Side-chain swaps in a minibinder for NreC

The target is the oxygen regulatory protein NreC from Acidobacteriota, possibly a single domain of it.

Target sequence: MVTAIVADELPLVCEGICALCEGLCEVLARCGDGDEAWNLARRMNPGFLLLDLNLPGLHPFEILRRARQHELTTRVIVMAVRGDRKTVLDSLRAGASGYILKSGPARQIEDAFKQILRGGAYVSPLIELTRLFVSAPGERCHPIENLSSREQQVFSLLVEGIRAKEIAARLSLSPKTVDTYRASLMRKLDLHDVPSLVKFAIQHKMTQLSG

Starting binder sequence: SIEEAMNEALEVMEDIKEEVVEIAEENGELDEEDIEFLKKLLHLVKDLLEDVGEIFKDDDSEELKEFKKEFVELANNVLELIKEVLEENEEEEE

Predicted complex (target, then binder):
């Protein structure tokens, strides 16, 4: 079974990624900053490093440079909130083998492992765009479609671990109003804690393109 | 919207083409980082072409069919450009 390290400053994101990795790989370690991620990668030489682009400390591109310099065989998959064209290409140029959206489908991790192990690259934003051209067999309505536009906005920010005060600021809402939307979306999705919300969001994004 | 996604897909492929052209035009010599990057782009474009080929359906709207053809043509042109740049570099390594 291939090995991996998961690096994201948000413990809930790490928990969600690790849950999705069950049966796919052995997660050797989780960490929350770039210096620790580099130290673990150098020491363990994992098969994969799932590396958040906004990781504090040592910058992900510097980690990529050092991995090449030290001739690690680790394949790095960058995790990000957004996938604008320049950032995606810059990540690949820096040495990443993959680029996935944290809001993307749950199956993207398995798909990424398979493509990268065959010598390719996996770029979630490009793959999601091409899949818009096909009605996928088995695509179904998810409870997310029952959420209001505001609830969907709050949902997306919550799964990234953004605190209610910042969500309120970004959406021009009061923190009390954000809490009301959070309670409503959690009830509509039958979720009881944030880790469950993150798992649900990852699974749901496997069937939808997000902007 | 679907139209926005279609335009974005074409723009992504154009951006890839620009990166390849820039690497090819800097000089006649590729460093190891450029070669690794081009090989990753080669696999990415091949995988995207295969995916689009698998999803092409007779039931697609005429607009979507035309877009898919335009995307495939552009992607094939980019694929051939990458292959040519890599092949020329291999011939020079003698």
């Amino acid at each position: 079974m291939v090995t991996a390290i998961v690096a994201d400053e948000l413990p809930l994101v790490c928990e969600g990624i690790c849950a999705l990795c069950e049966g796919l790989c052995e997660v050797l370690a989780r960490c929350g900053d770039g210096d620790e991620a580099w130290n673990l990668a150098r020491r363990m030489n994992p098969g994969f490093l799932l590396l958040d682009l906004n990781l504090p400390g040592l910058h992900p591109f510097e980690i990529l440079r050092r991995a090449r310099q030290h001739e690690l065989t680790t394949r790095v998959i960058v995790m990000a909130v957004r996938g604008d064209r320049k950032t995606v290409l810059d990540s690949l140029r820096a040495g990443a083998s993959g680029y996935i959206l944290k809001s993307g489908p749950a199956r993207q991790i398995e798909d990424a492992f398979k493509q990268i192990l065959r010598g390719g690259a996996y770029v979630s934003p490009l793959i999601e765009l091409t899949r818009l051209f096909v009605s996928a067999p088995g695509e179904r309505c998810h409870p997310i479609e029952n959420l209001s536009s505001r609830e969907q906005q709050v949902f997306s920010l919550l799964v990234e671990g953004i605190r209610a005060k910042e969500i309120a600021a970004r959406l021009s809402l009061s923190p009390k109003t954000v809490d009301t939307y959070r309670a409503s979306l959690m009830r509509k999705l039958d979720l009881h804690d944030v880790p469950s919300l993150v798992k649900f969001a990852i699974q749901h994004k496997m069937t939808q393109l997000s902007g | 919207s679907i139209e926005e996604a279609m335009n974005e897909a074409l723009e992504v492929m154009e951006d890839i083409k620009e990166e390849v052209v820039e690497i090819a035009e800097e000089n006649g010599e590729l460093d190891e980082e450029d070669i690794e990057f081009l090989k990753k782009l080669l696999h990415l474009v091949k995988d995207l072409l295969e995916d689009v080929g698998e999803i092409f359906k007779d039931d697609d709207s005429e607009e979507l069919k035309e877009f898919k053809k335009e995307f495939v043509e552009l992607a094939n042109n980019v694929l051939e450009l990458i292959k040519e740049v890599l092949e020329e570099n291999e011939e020079e390594e003698e």

Nothing here rests on binding measurements, and every structure and outcome is a prediction.

Glu36Arg, in the binder's second helix, lowers predicted affinity relative to the template, meaning the best design so far, here the starting one. The glutamate forms a salt bridge with the target's Arg68, whereas the arginine sets one positive charge beside another. The binder shifts, and its first helix gains contacts with target Leu89 and Arg93, but these apparently do not make up for turning an attraction into a repulsion.

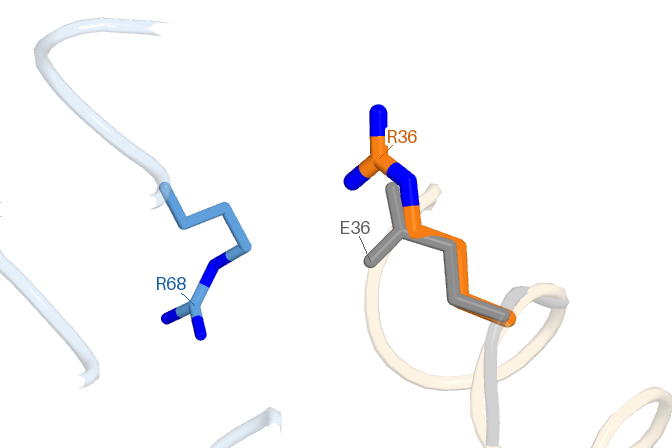
Glu36Arg beside target Arg68, with the old side chain in gray, the new one in orange and target residues in blue. In every panel, a dashed line is a polar contact in that particular model; the text counts only contacts that most of the models share.

With Leu41Gln, also in the second helix, the mutant scores far below the template. The leucine only grazes the target's Leu89 and Leu92. No reliable binding arrangement emerges for the glutamine mutant, so its contacts cannot be described. A polar amide may be poorly suited to these nonpolar surroundings, or it may disturb the binder's own packing.

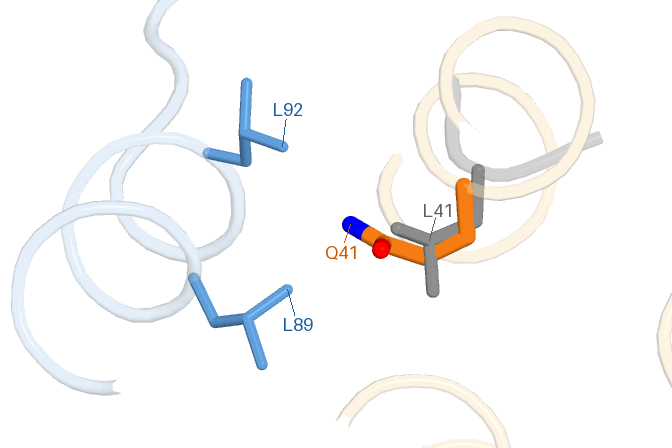
Leu41Gln laid onto the earlier design's pose, with target Leu89 and Leu92.

Val12Phe, in the binder's first helix, makes the modelled interaction much stronger. Valine reaches the target's Arg85 and Leu126; phenylalanine keeps both and extends to Val88 and Leu89. The binder settles a little differently, and its Ala5 loses touch with target Leu132. The large ring probably fills a hydrophobic recess that valine leaves partly empty. This mutant becomes the template.

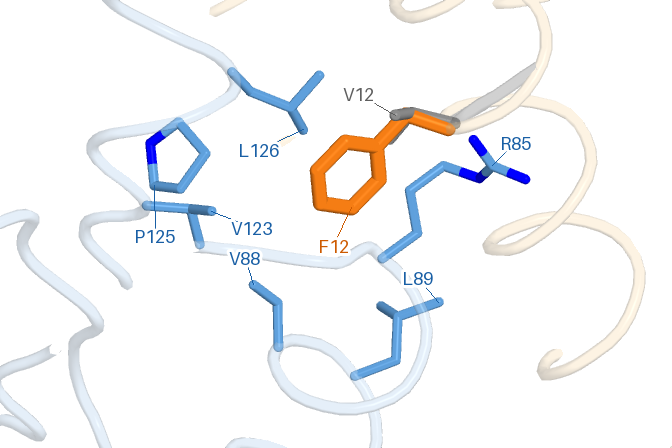
Val12Phe among target Arg85, Val88, Leu89, Val123, Pro125 and Leu126.

Predicted affinity falls sharply when Ile23Trp is introduced farther along the first helix. Both the isoleucine and the tryptophan lie against the target's Arg93, so the extra bulk finds no new partner. The contacts do not explain a loss this large, though the indole may be hard to accommodate within the binder.

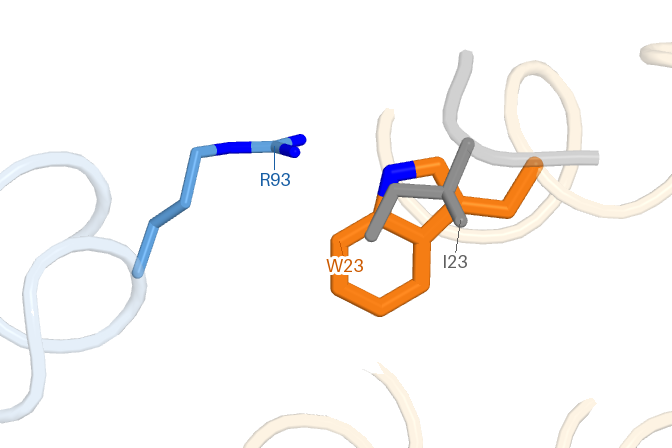
Ile23Trp next to target Arg93.

The Phe37Gln mutant, altered in the second helix, underperforms the template in silico by a wide margin. Phenylalanine rests on the target's Leu92 and Arg93, while glutamine retains only Arg93. Nearby, binder Lys40 gains a hydrogen bond to the backbone of target Leu92 but also comes close to the like charge of target Arg68. Loss of the nonpolar cover over Leu92 is a likely cause of the decline.

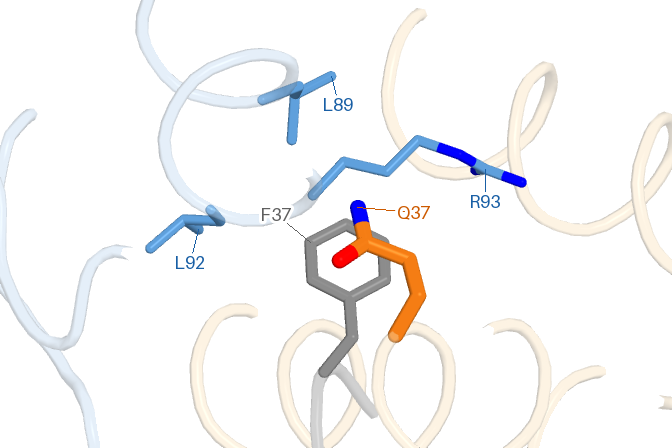
Phe37Gln with target Leu89, Leu92 and Arg93.

Glu8Phe, in the first helix, weakens the modelled interaction. The glutamate forms a salt bridge with the target's Arg85 and also touches Leu129. The ring stays against Arg85 and meets Asp84 and Pro125, but it gives up Leu129 and cannot pair with a charge. At this position the salt bridge seems to be worth more than added nonpolar surface.

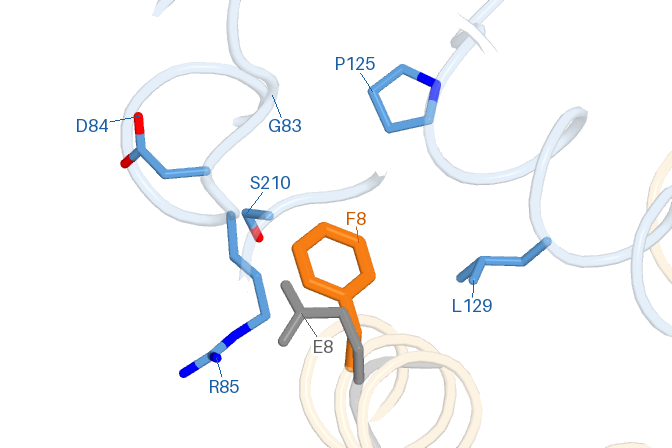
Glu8Phe with target Gly83, Asp84, Arg85, Pro125, Leu129 and Ser210.

Phe37Val returns to the second helix, and the mutant scores below the template. Like glutamine at this position, valine keeps the contact with target Arg93 and misses Leu92, although the penalty is smaller. Together the two swaps suggest that nonpolar character helps here, but that the side chain also needs enough reach to cover Leu92.

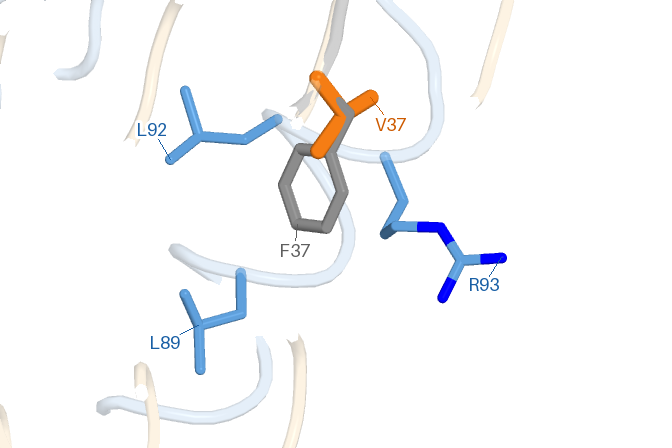
Phe37Val with target Leu89, Leu92 and Arg93.

Predicted affinity is essentially unchanged by Glu22Lys in the first helix. Neither side chain makes a lasting contact with the target, which probably explains why a full reversal of charge matters so little. Binder Ala9 picks up a contact with target Phe133 without evident benefit, and the swap is not kept.

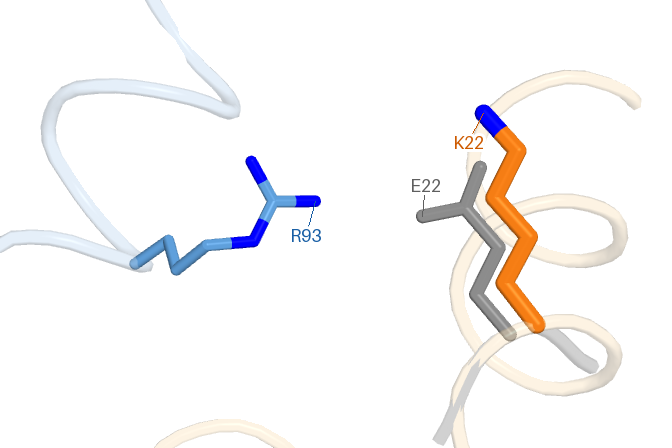
Glu22Lys and target Arg93.

For Asp15Leu, in the middle of the first helix, predicted affinity is lower than the template's. The aspartate forms a salt bridge with the target's Arg85, and leucine replaces this with nonpolar contacts to Arg85 and Leu89. Binder Phe12 gains target Val123, but binder Glu8 loses its own bridge to Arg85. The acidic residues around this arginine appear to work as a group, so that removing one can unsettle another.

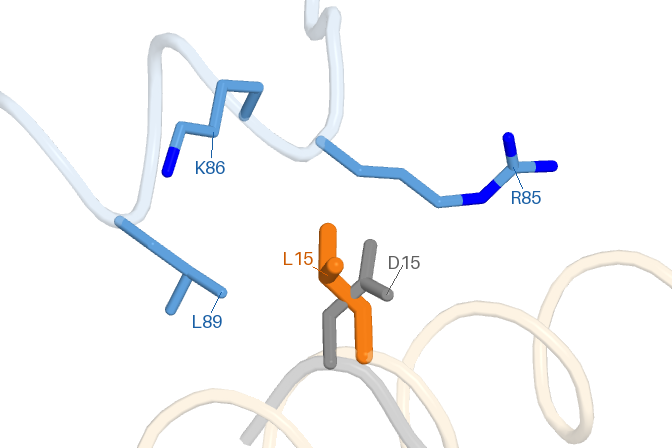
Asp15Leu with target Arg85, Lys86 and Leu89.

Glu22Leu scores about level with the template. Leucine, like glutamate and lysine at this position in the first helix, has no persistent partner on the target. Acidic, basic and nonpolar side chains thus fare alike, as expected of a site outside the interface. The template retains its glutamate.

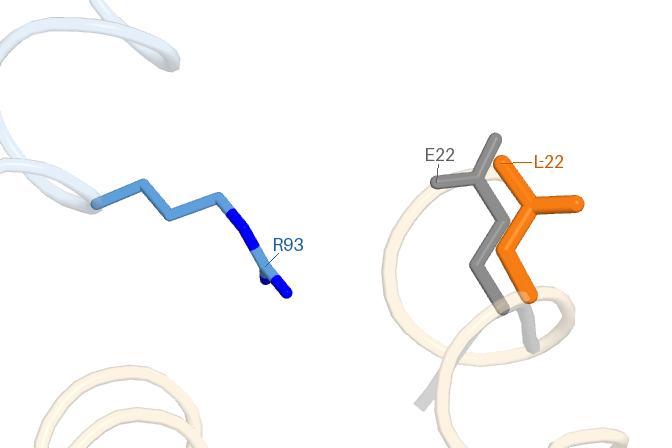
Glu22Leu and target Arg93.

When Phe12Gln replaces the ring in the first helix, the modelled interaction gets much weaker. Glutamine still touches the target's Arg85 and Leu126, but the contacts with Val88 and Leu89 disappear, and binder Lys40 moves near the positive charge of target Arg68. A slender polar side chain presumably neither fills the recess nor suits its hydrophobic lining.

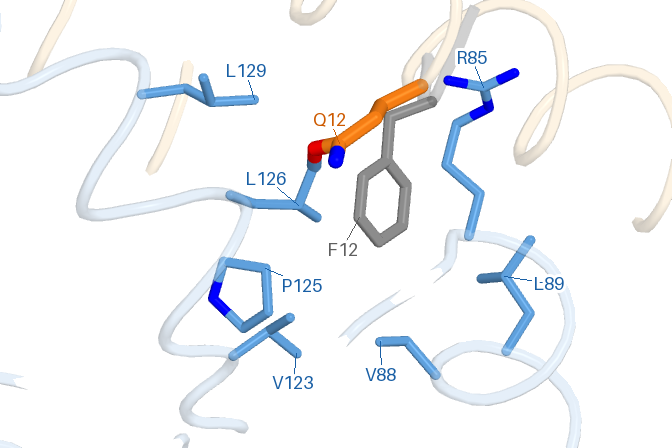
Phe12Gln among target Arg85, Val88, Leu89, Val123, Pro125, Leu126 and Leu129.

Leu41Tyr, in the second helix, brings a large decrease in predicted affinity. Tyrosine sits firmly against the target's Leu89 and Leu92, which leucine only brushes, and binder Asp15 also gains a contact with Leu89. More contact therefore need not mean a better design, and the contacts alone do not account for this result. Since glutamine also fares badly, the position may require a nonpolar side chain of about leucine's size, perhaps to support the binder's core.

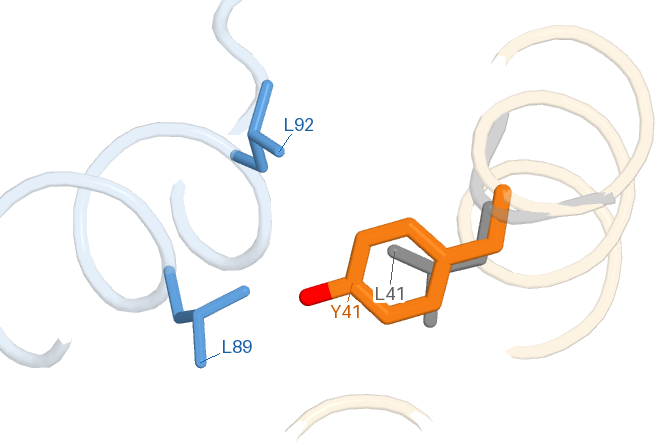
Leu41Tyr against target Leu89 and Leu92.

The Phe12Leu mutant scores far below the template. Leucine holds on to target Arg85 but loses Val88, Leu89 and Leu126, and the binder moves, bringing its Phe56 against target Phe133. Hydrophobicity alone is evidently insufficient at this site in the first helix. Valine, glutamine and leucine all trail phenylalanine by a long way, which points to the size and flat shape of the ring.

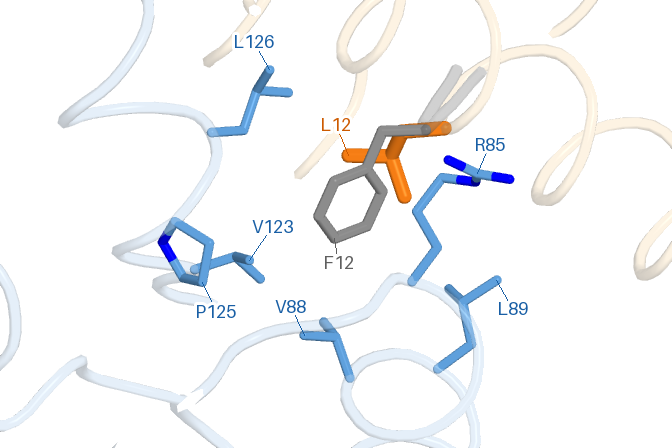
Phe12Leu among target Arg85, Val88, Leu89, Val123, Pro125 and Leu126.

Leu48Tyr, late in the second helix, performs about as well as the template in silico. Both side chains lean on the target's Leu126, and the mutant adds a contact between binder Ala5 and target Leu129. There seems to be room for an aromatic ring here but little to gain from one, and the leucine stays.

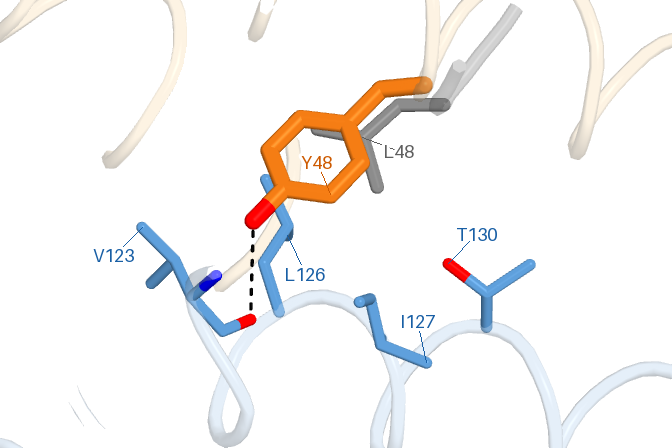
Leu48Tyr with target Val123, Leu126, Ile127 and Thr130.

With Glu19Trp in the first helix, predicted affinity is much lower. The glutamate makes a salt bridge with the target's Arg93. Tryptophan spreads over target Leu89, Asp90 and Arg93 but offers no negative charge, and binder Lys40 slips away from target Ala121. As at binder positions 8 and 15, nonpolar contact seems a poor substitute for an ion pair with a target arginine.

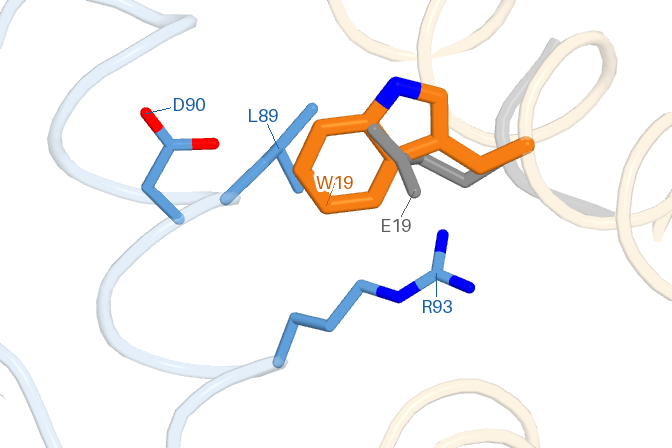
Glu19Trp with target Leu89, Asp90 and Arg93.

Ile55Lys, in the loop after the binder's second helix, increases predicted affinity. Lysine touches the target's Val134, as isoleucine does, and makes no new salt bridge. The visible change lies elsewhere, where binder Phe12 gains contacts with target Pro125 and Leu129. The benefit may therefore be indirect, through a slightly better seating of the ring, although the contacts do not show how the lysine brings this about. The swap is carried into the template.

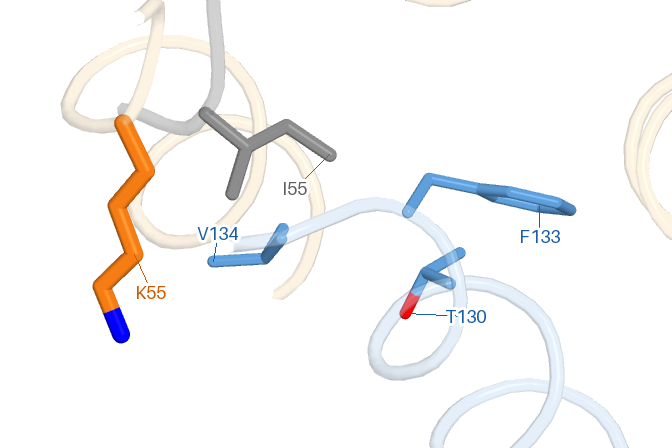
Ile55Lys with target Thr130, Phe133 and Val134.

The best design overall combines Val12Phe and Ile55Lys. It scores far above the starting binder, and its interface is predicted with confidence.

Final binder sequence: SIEEAMNEALEFMEDIKEEVVEIAEENGELDEEDIEFLKKLLHLVKDLLEDVGEKFKDDDSEELKEFKKEFVELANNVLELIKEVLEENEEEEE

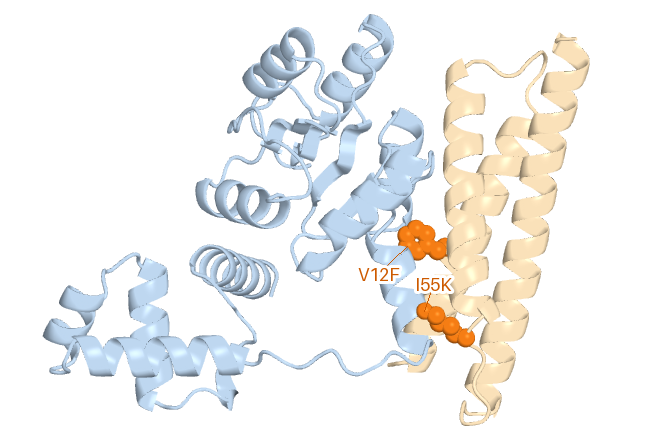
The final complex, with the target in pale blue, the binder in pale orange and the side chains changed by Val12Phe and Ile55Lys as orange spheres.

Against NreC, the predictions favor well-fitted hydrophobic side chains flanked by acidic ones. Binder position 12 does best with phenylalanine, which in the final model lies among target Arg85, Val88, Pro125, Leu126 and Leu129. Binder position 37 also prefers phenylalanine, covering target Leu92 and Arg93. Leucine at 41 and isoleucine at 23 are best left in place despite their modest contact with the target, and lysine is preferred to isoleucine at 55.

The target's arginines call for carboxylates: binder Glu8 and Asp15 for Arg85, and Glu19 for Arg93. Near target Arg68, glutamate is favored over arginine at binder position 36, although binder Glu33 supplies the salt bridge in the final model. That model also shows binder Lys40 and His43 hydrogen bonding to the backbone of target loops, and binder Met6, Leu64 and Phe67 gathering around target Phe133, but no swap tests these residues.

The changes to avoid, by these predictions, are trading a salt bridge for nonpolar bulk, placing a positive charge beside target Arg68, shrinking either of the rings at binder positions 12 and 37, putting large aromatic groups at 23 or 41, and making 41 polar. Binder position 22 tolerates varied chemistry and position 48 accepts leucine or tyrosine, with no predicted gain from the swaps tried at either.